The target is a DUF4259 domain-containing protein from Actinomycetes.

Target sequence: MNTPMEATRSAVAQVWQGVLDGTISRDEAHRWAAPWVEGDSGVEDPMTNSGLQHLHGFDLVWVDDARTTVRHGGGGLPAHTRTDVQQAFAAWRTACDSYDADPAGYLRRVKAAALAALSEESR

Starting minibinder sequence: MLEEIIKEIILEFAAAVLMGGDKLYAIYKAKKKIRKAAKNESEEDQEIKLKAGYKKIAKVLGRIIVEDAEKALKKSKIKFEFDD

The predicted pose of the binder on its target:
């Protein structure tokens, strides 16, 4: 299966499912997402952007037994287990549904929660 | 001012995590931006401002994901072998 040419919501989901199914390697997912995550993405959909960040990180491995340092690719224990990848996918799909139901409202709630987390008096 | 710039970086970090983005990438990006913003300071002030910024990342992360302080601090200290 070829990876998609465009960074769309459906493309992110397709690559993510491919990683879980074993038809797309973690290294392939990283390389596919990297141009948008590391460069000037031009992607306007914030849910597509959040998904790309996940795919970009699936090839991270621990460099050391103490699990203090990660790198992209190579041998090593994955920083994200298969269960982590599966759970993140489910959470991302739920977030997409919430965003799509009321995009402006979703973004307002995110901003309010971010400001609250920043404030010492609110927590 | 640098303090206000760091606050904006931390706000952006919090929003990214709350949007469901990858926590490791969000931490990496925030640390990178803080280092860049602090470059105009003396070496002594850079170390102080970086330490304060990294501490705020850990604190905010713990508030968002309801993790204990030790686990949030550990995640915030993860080193990334790849350069900016």
């Amino acid at each position: 299966m070829n990876t998609p040419m465009e960074a769309t919501r459906s493309a992110v989901a397709q690559v993510w499912q491919g990683v879980l199914d074993g038809t797309i390697s973690r290294d392939e997912a990283h390389r596919w997402a990297a141009p948008w995550v590391e460069g000037d993405s031009g992607v306007e959909d914030p849910m597509t952007n959040s998904g790309l960040q996940h795919l970009h990180g699936f090839d991270l491995v621990w460099v050391d037994d103490a699990r203090t340092t990660v790198r992209h690719g190579g041998g090593g224990l994955p920083a994200h287990t298969r269960t982590d990848v599966q759970q993140a996918f489910a959470a991302w799909r739920t977030a997409c549904d919430s965003y799509d139901a009321d995009p402006a409202g979703y973004l307002r709630r995110v901003k309010a929660a971010a400001l609250a987390a920043l404030s010492e008096e609110s927590r | 001012m640098l303090e206000e710039i760091i606050k904006e970086i931390i706000l952006e970090f919090a929003a990214a995590v709350l949007m469901g983005g990858d926590k490791l990438y969000a931490i990496y990006k925030a640390k990178k931006k803080i280092r860049k913003a602090a470059k105009n300071e003396s070496e002594e002030d850079q170390e102080i401002k970086l330490k304060a910024g990294y501490k705020k990342i850990a604190k905010v992360l713990g508030r968002i994901i309801v993790e204990d302080a030790e686990k949030a601090l550990k995640k915030s200290k993860i080193k990334f072998e790849f350069d900016d």

All structures and changes in binding described here are computed from modelled interfaces, and none is measured.

The binder mutant G21H/Y25S/R63D gives a predicted loss against the starting design. His21 adds hydrogen bonds to target Ser50 and Gln53, which glycine only grazed, but Ser25 keeps only Gln53 of the tyrosine's contacts with target Val37, Gln53 and His56. In the binder's third helix, Arg63 lay against target Ala117 and Glu120 and hydrogen-bonded to the Ala117 backbone; Asp63 instead puts a negative charge near Glu120. Repulsion and lost packing may both contribute.

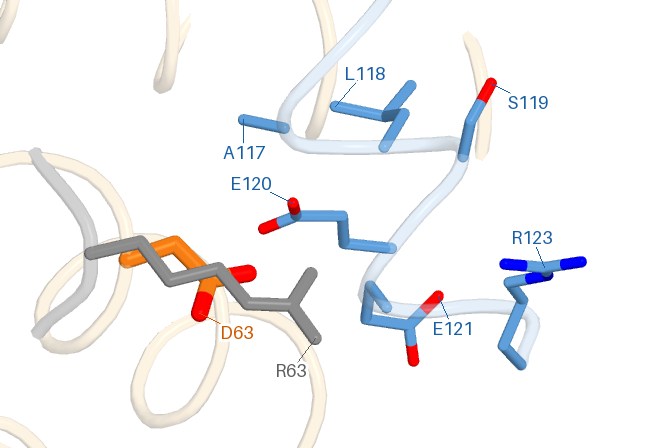
R63D near target Ala117 and Glu120, with the old side chain gray, the new one orange and target residues blue. Dashes in these pictures mark polar contacts in a single prediction; the discussion ignores those that don't recur across predictions.

V60P/F82M brings a large predicted loss, with no reliable binding pose. Binder Val60 rested on target Ala117 and Leu118, and Phe82, in the binder's tail, on target His72. Proline may disrupt the third helix, although the swaps are not tested apart.

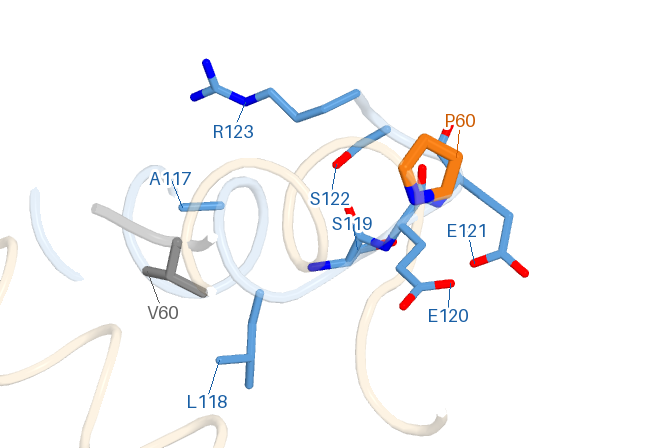
V60P laid onto the earlier pose, near target Ala117 and Leu118.

For R63L alone, the predicted loss is large, and the binder has no dependable placement. Leucine cannot make arginine's side-chain hydrogen bond to target Ala117 or offset the charge of Glu120, and the starting design may rely on those interactions.

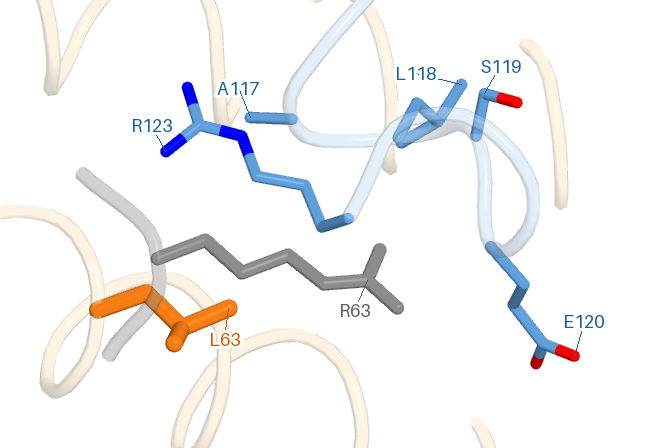
R63L laid onto the earlier pose, near target Ala117 and Glu120.

L11W/V60F also produces a large predicted loss and an uncertain pose. Leu11, in the binder's first helix, sat against target Ala114 and Leu115, while Val60 met the same target helix a turn farther along. Either aromatic ring could be too bulky for these close contacts between helices.

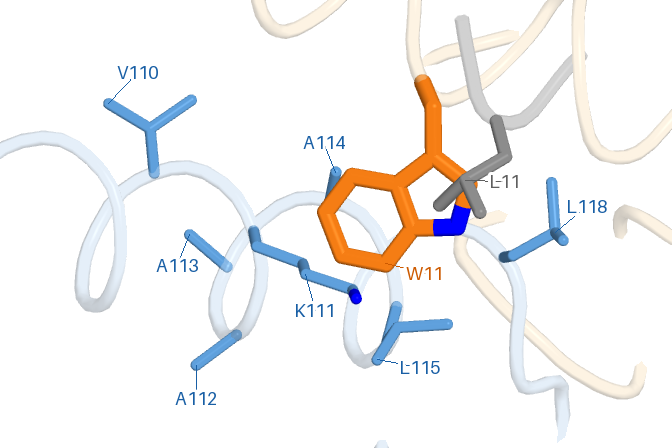
L11W laid onto the earlier pose, near target Ala114 and Leu115.

With A15W/M19W/R63Q, the model predicts a large loss and cannot place the binder reliably. Binder Ala15 only brushed target Val110 and Ala114, whereas Met19 nestled among target Pro46, Tyr106, Leu107 and Val110. Rigid tryptophans may fit poorly where a small residue and a flexible one sat, and the simultaneous removal of Arg63 could also matter.

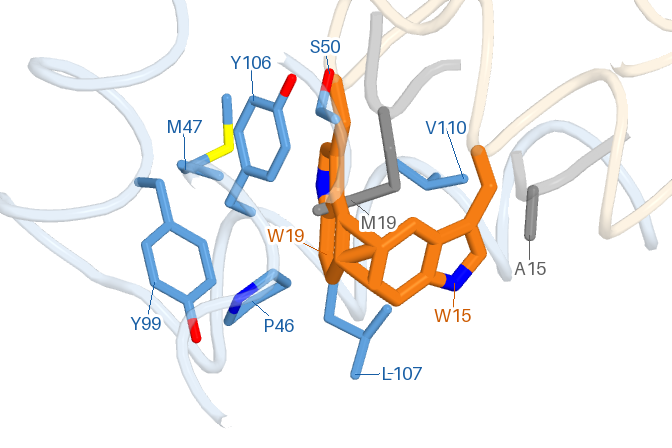
M19W and A15W, with target Pro46, Tyr106, Leu107 and Val110.

V60I results in a predicted loss. Ile60 keeps valine's contact with target Ala117 but not with Leu118. Binder Lys56 also loses its packing and hydrogen bond with Leu118, and it and Lys59 now touch target Glu121. Even one extra carbon seems enough to alter how the helices meet.

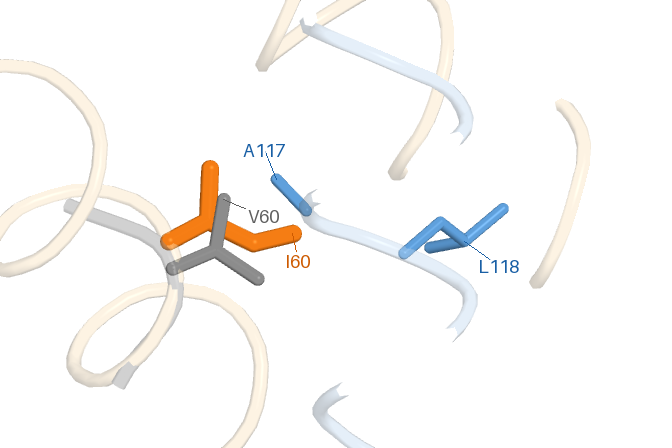
V60I beside target Ala117 and Leu118.

A large predicted loss follows I64R, leaving the pose unresolved. Ile64, in the binder's third helix, lay against target Ala117. A long, charged side chain is probably a poor partner for that small nonpolar residue.

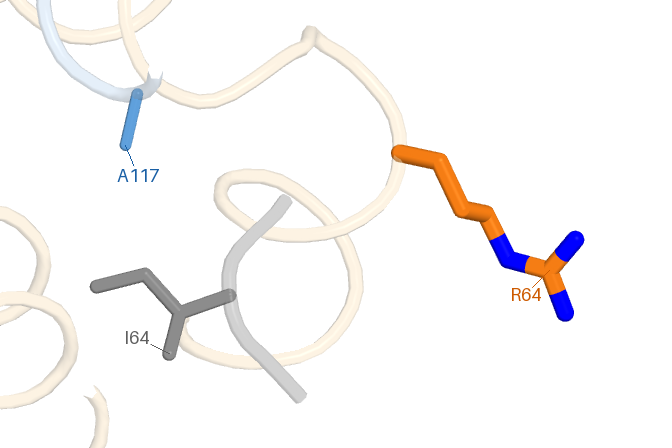
I64R laid onto the earlier pose, near target Ala117.

A14H/G21R likewise gives a large predicted loss without a credible pose. Binder Ala14 sat directly against target Ala114, and Gly21, in the loop after the first helix, passed close to target Ser50, Gln53 and His54. Both swaps add bulk where room may be scarce.

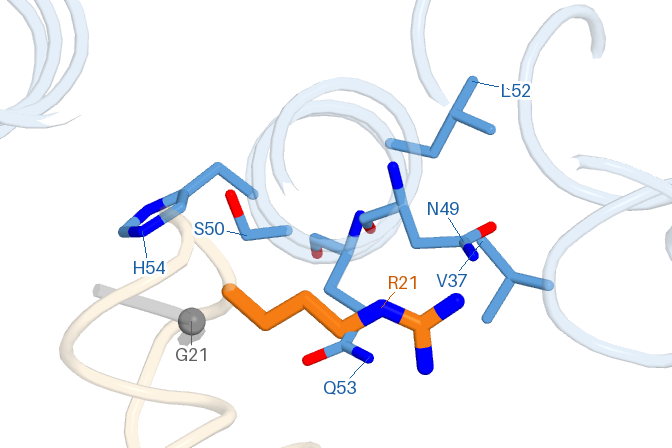
G21R laid onto the earlier pose, near target Ser50, Gln53 and His54.

F82Y leaves predicted binding essentially unchanged and is not kept. Tyrosine preserves the ring's contact with target His72, so its hydroxyl appears tolerated. A new salt bridge between binder Glu81 and target Arg71 brings no clear benefit.

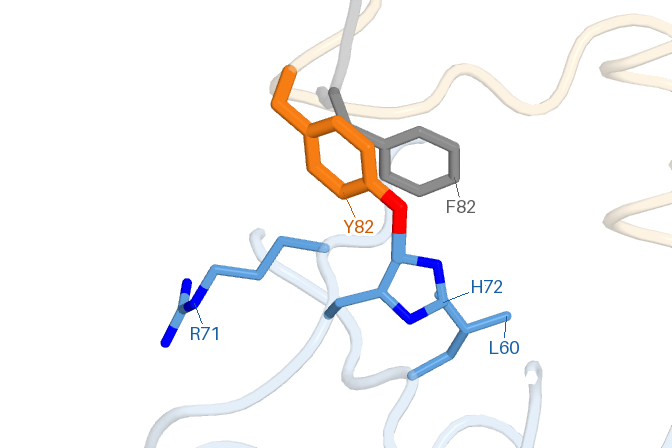
F82Y with target Leu60, Arg71 and His72.

K29I yields a predicted gain and replaces the starting design as the running best. Neither side chain at this position in the binder's second helix touches the target consistently, and binder Tyr25 loses its contact with target His56. The contacts do not explain the gain.

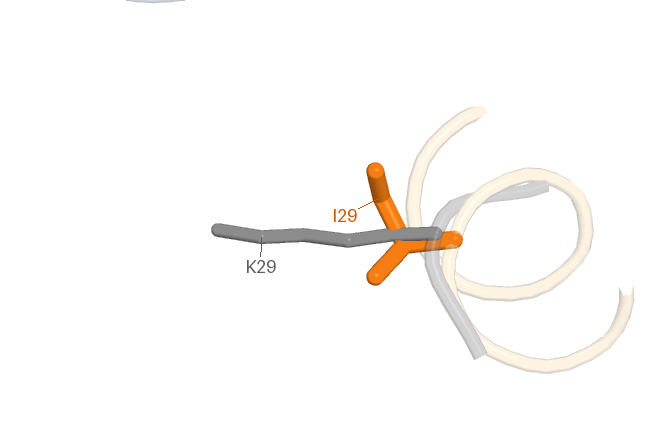
K29I, with no target residue close enough to be drawn.

Adding K23V/I78V gives a further predicted gain, and this mutant becomes the running best. Position 23, in the second helix, has no stable target contact before or after. In the tail, Val78 keeps isoleucine's contacts with target Trp62 and Val70. Binder Tyr25 gains a hydrogen bond to the backbone of target Val37, while Leu24 loses touch with target His80. The effect may be indirect and cannot be assigned to either swap.

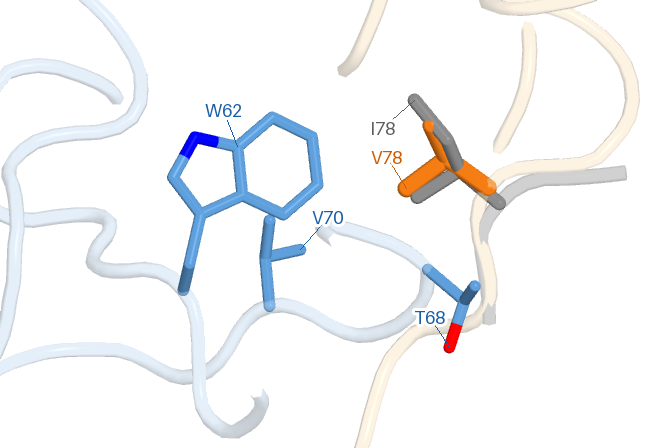
I78V with target Trp62, Thr68 and Val70.

A15I/S76K leads to a large predicted loss. Ile15 presses on target Val110, which alanine only skimmed, but binder Leu18 loses its own contact there and Tyr25 loses its bond to target Val37. Position 76, in the fourth helix, makes no lasting target contact in either form. Crowding at position 15 is plausible but not isolated.

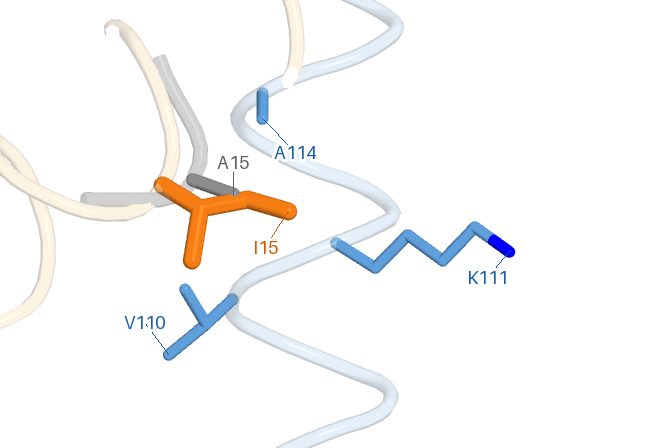
A15I with target Val110, Lys111 and Ala114.

For A14Y/R63E, the prediction is a large loss with no trustworthy pose. Tyr14 puts a large ring where alanine met target Ala114. In the running best, Arg63 hydrogen-bonds to the backbone of target Ala117 and Glu120 and also touches Glu121. Glutamate cannot donate those bonds and may be repelled by the acidic pair.

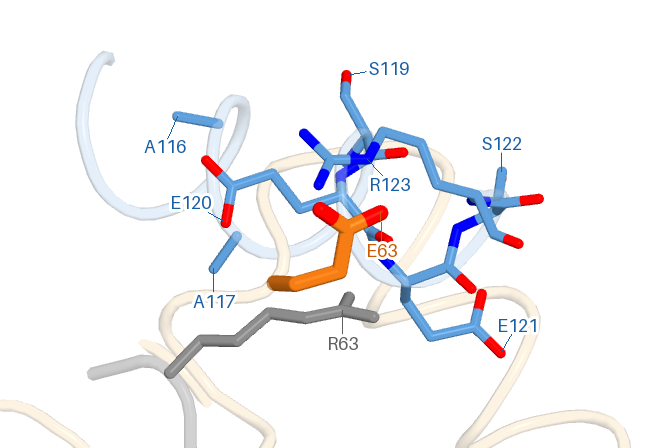
R63E laid onto the earlier pose, near target Ala117, Glu120 and Glu121.

E4D is about neutral in predicted binding and is not carried forward. It preserves the charge at a first-helix position with no regular target contact. Binder Arg63 loses its hydrogen bond to target Glu120 at no evident cost.

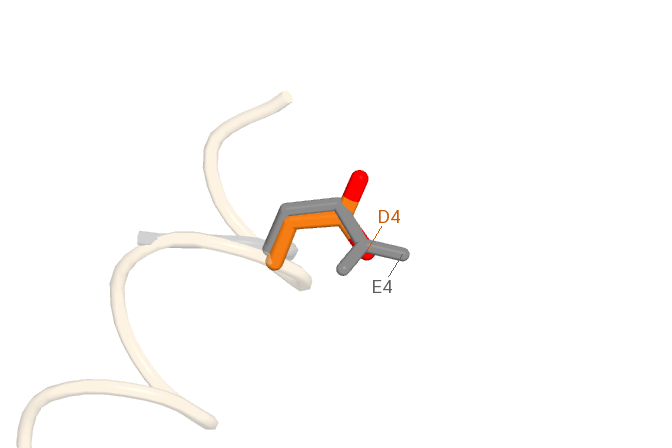
E4D, with no target residue close enough to be drawn.

K33F causes a large predicted loss, and the pose becomes unreliable. Lys33, in the binder's second helix, has no persistent target contact, so the interface offers no explanation. An effect on the binder's own fold is possible.

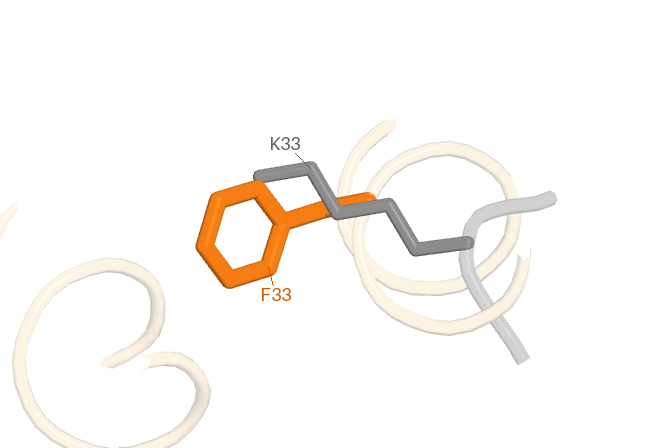
K33F, with no target residue close enough to be drawn.

Y25T/K59R/R63L produces a predicted gain and becomes the running best. Thr25 gives up tyrosine's contacts with target Val37, keeps those with Gln53 and His56, and hydrogen-bonds to the backbone of Gln53 and Gly57. The backbone of binder Met19, Gly20 and Gly21 now bonds to target Ser50, suggesting a closer fit of the loop. Arg59 adds a salt bridge to target Glu121, which lysine only touched. Leu63 loses arginine's hydrogen bonds but still covers target Ala117, Glu120 and Glu121.

R63L alone gave a large predicted loss in the starting design, so its effect appears to depend on context. Arg59 may compensate for the missing charge, though Thr25 and the previously retained swaps could also be responsible.

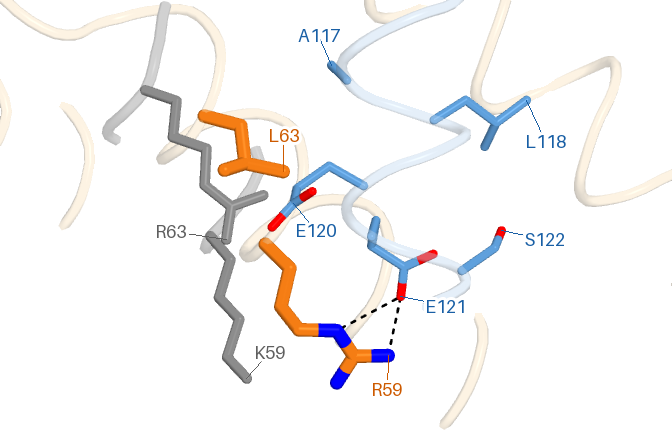
R63L and K59R with target Ala117, Glu120 and Glu121.

G21L/K32Y/K33F shows a large predicted loss and no well-defined pose. It adds bulk at Gly21, whose backbone bonded to target Ser50, and removes the salt bridge from binder Lys32 to target Glu38. K33F by itself already gave a large predicted loss, so the other swaps cannot be judged here.

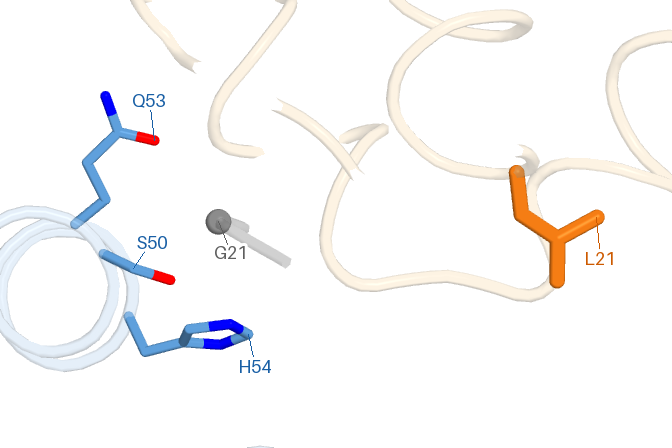
G21L laid onto the earlier pose, near target Ser50, Gln53 and His54.

With G21L/Y28A/S76K comes a predicted loss, and the binder shifts on the target. Leu21 leans on target Gln53 and His54, but the backbone bonds from binder positions 19 and 21 to target Ser50 disappear. In the second helix, Ala28 touches target Leu60 in place of tyrosine's contacts with His56 and His72, while Lys76 has no steady partner. The added contacts apparently fail to make up for the lost loop bonds and aromatic packing.

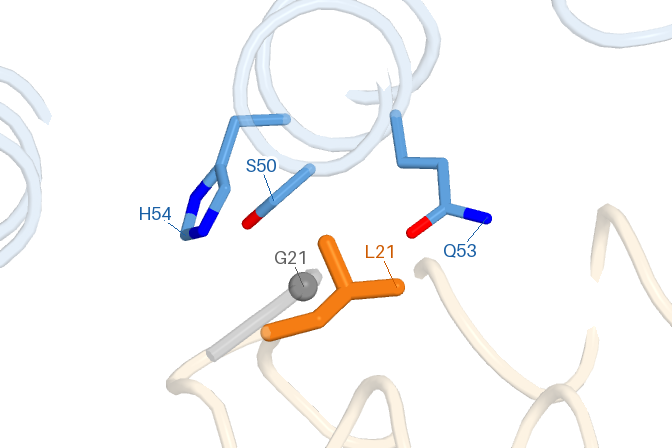
G21L with target Ser50, Gln53 and His54.

The best design overall carries K23V/Y25T/K29I/K59R/R63L/I78V. It shows a large predicted gain over the starting design, and its interface is modelled with confidence.

Final sequence: MLEEIIKEIILEFAAAVLMGGDVLTAIYIAKKKIRKAAKNESEEDQEIKLKAGYKKIARVLGLIIVEDAEKALKKSKVKFEFDD

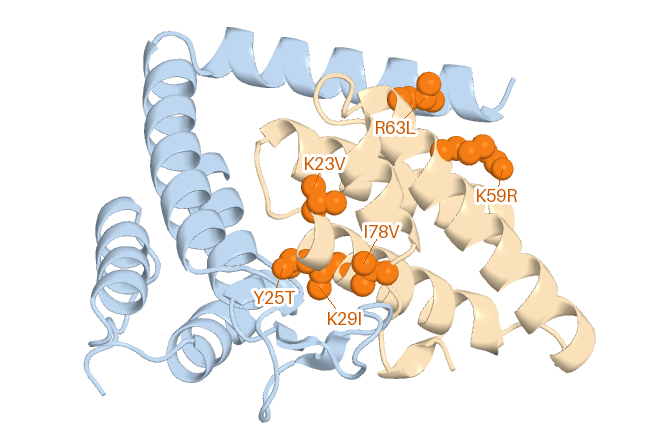
The final complex, with the target pale blue, the binder pale orange and side chains that differ from the start as orange spheres.

The predictions favor a close nonpolar fit along the target helix from Tyr106 to Leu118. Binder Ile10, Leu11, Ala14 and Leu18 supply it, with flexible Met19 also reaching target Pro46. Every mutant that enlarges position 11, 14, 15 or 19 is predicted to bind less well, though always alongside other swaps. Farther along that target helix, the favored arrangement has binder Lys56 and Arg59 paired with Glu121, valine at 60 and a nonpolar residue at 64. Leucine at 63 is favored only in the final combination, and acidic residues there are best avoided.

In the middle of the interface, the predictions favor glycines at binder positions 20 and 21, whose backbone bonds to target Ser50 and His54, and threonine at 25 for bonding to the backbone of target Gln53 and Gly57. Binder Tyr28 lies against target His56 and His72, Ile29 reaches Val37 in the final model, and Lys32 pairs with Glu38. The tail adds a small branched side chain at 78 against target Trp62 and Val70, along with backbone bonds from Lys79 and Glu81 to the target's Thr68–Val70 stretch. The predictions argue against a bulky side chain at 21 and, despite its lack of steady target contact, against replacing Lys33 with phenylalanine.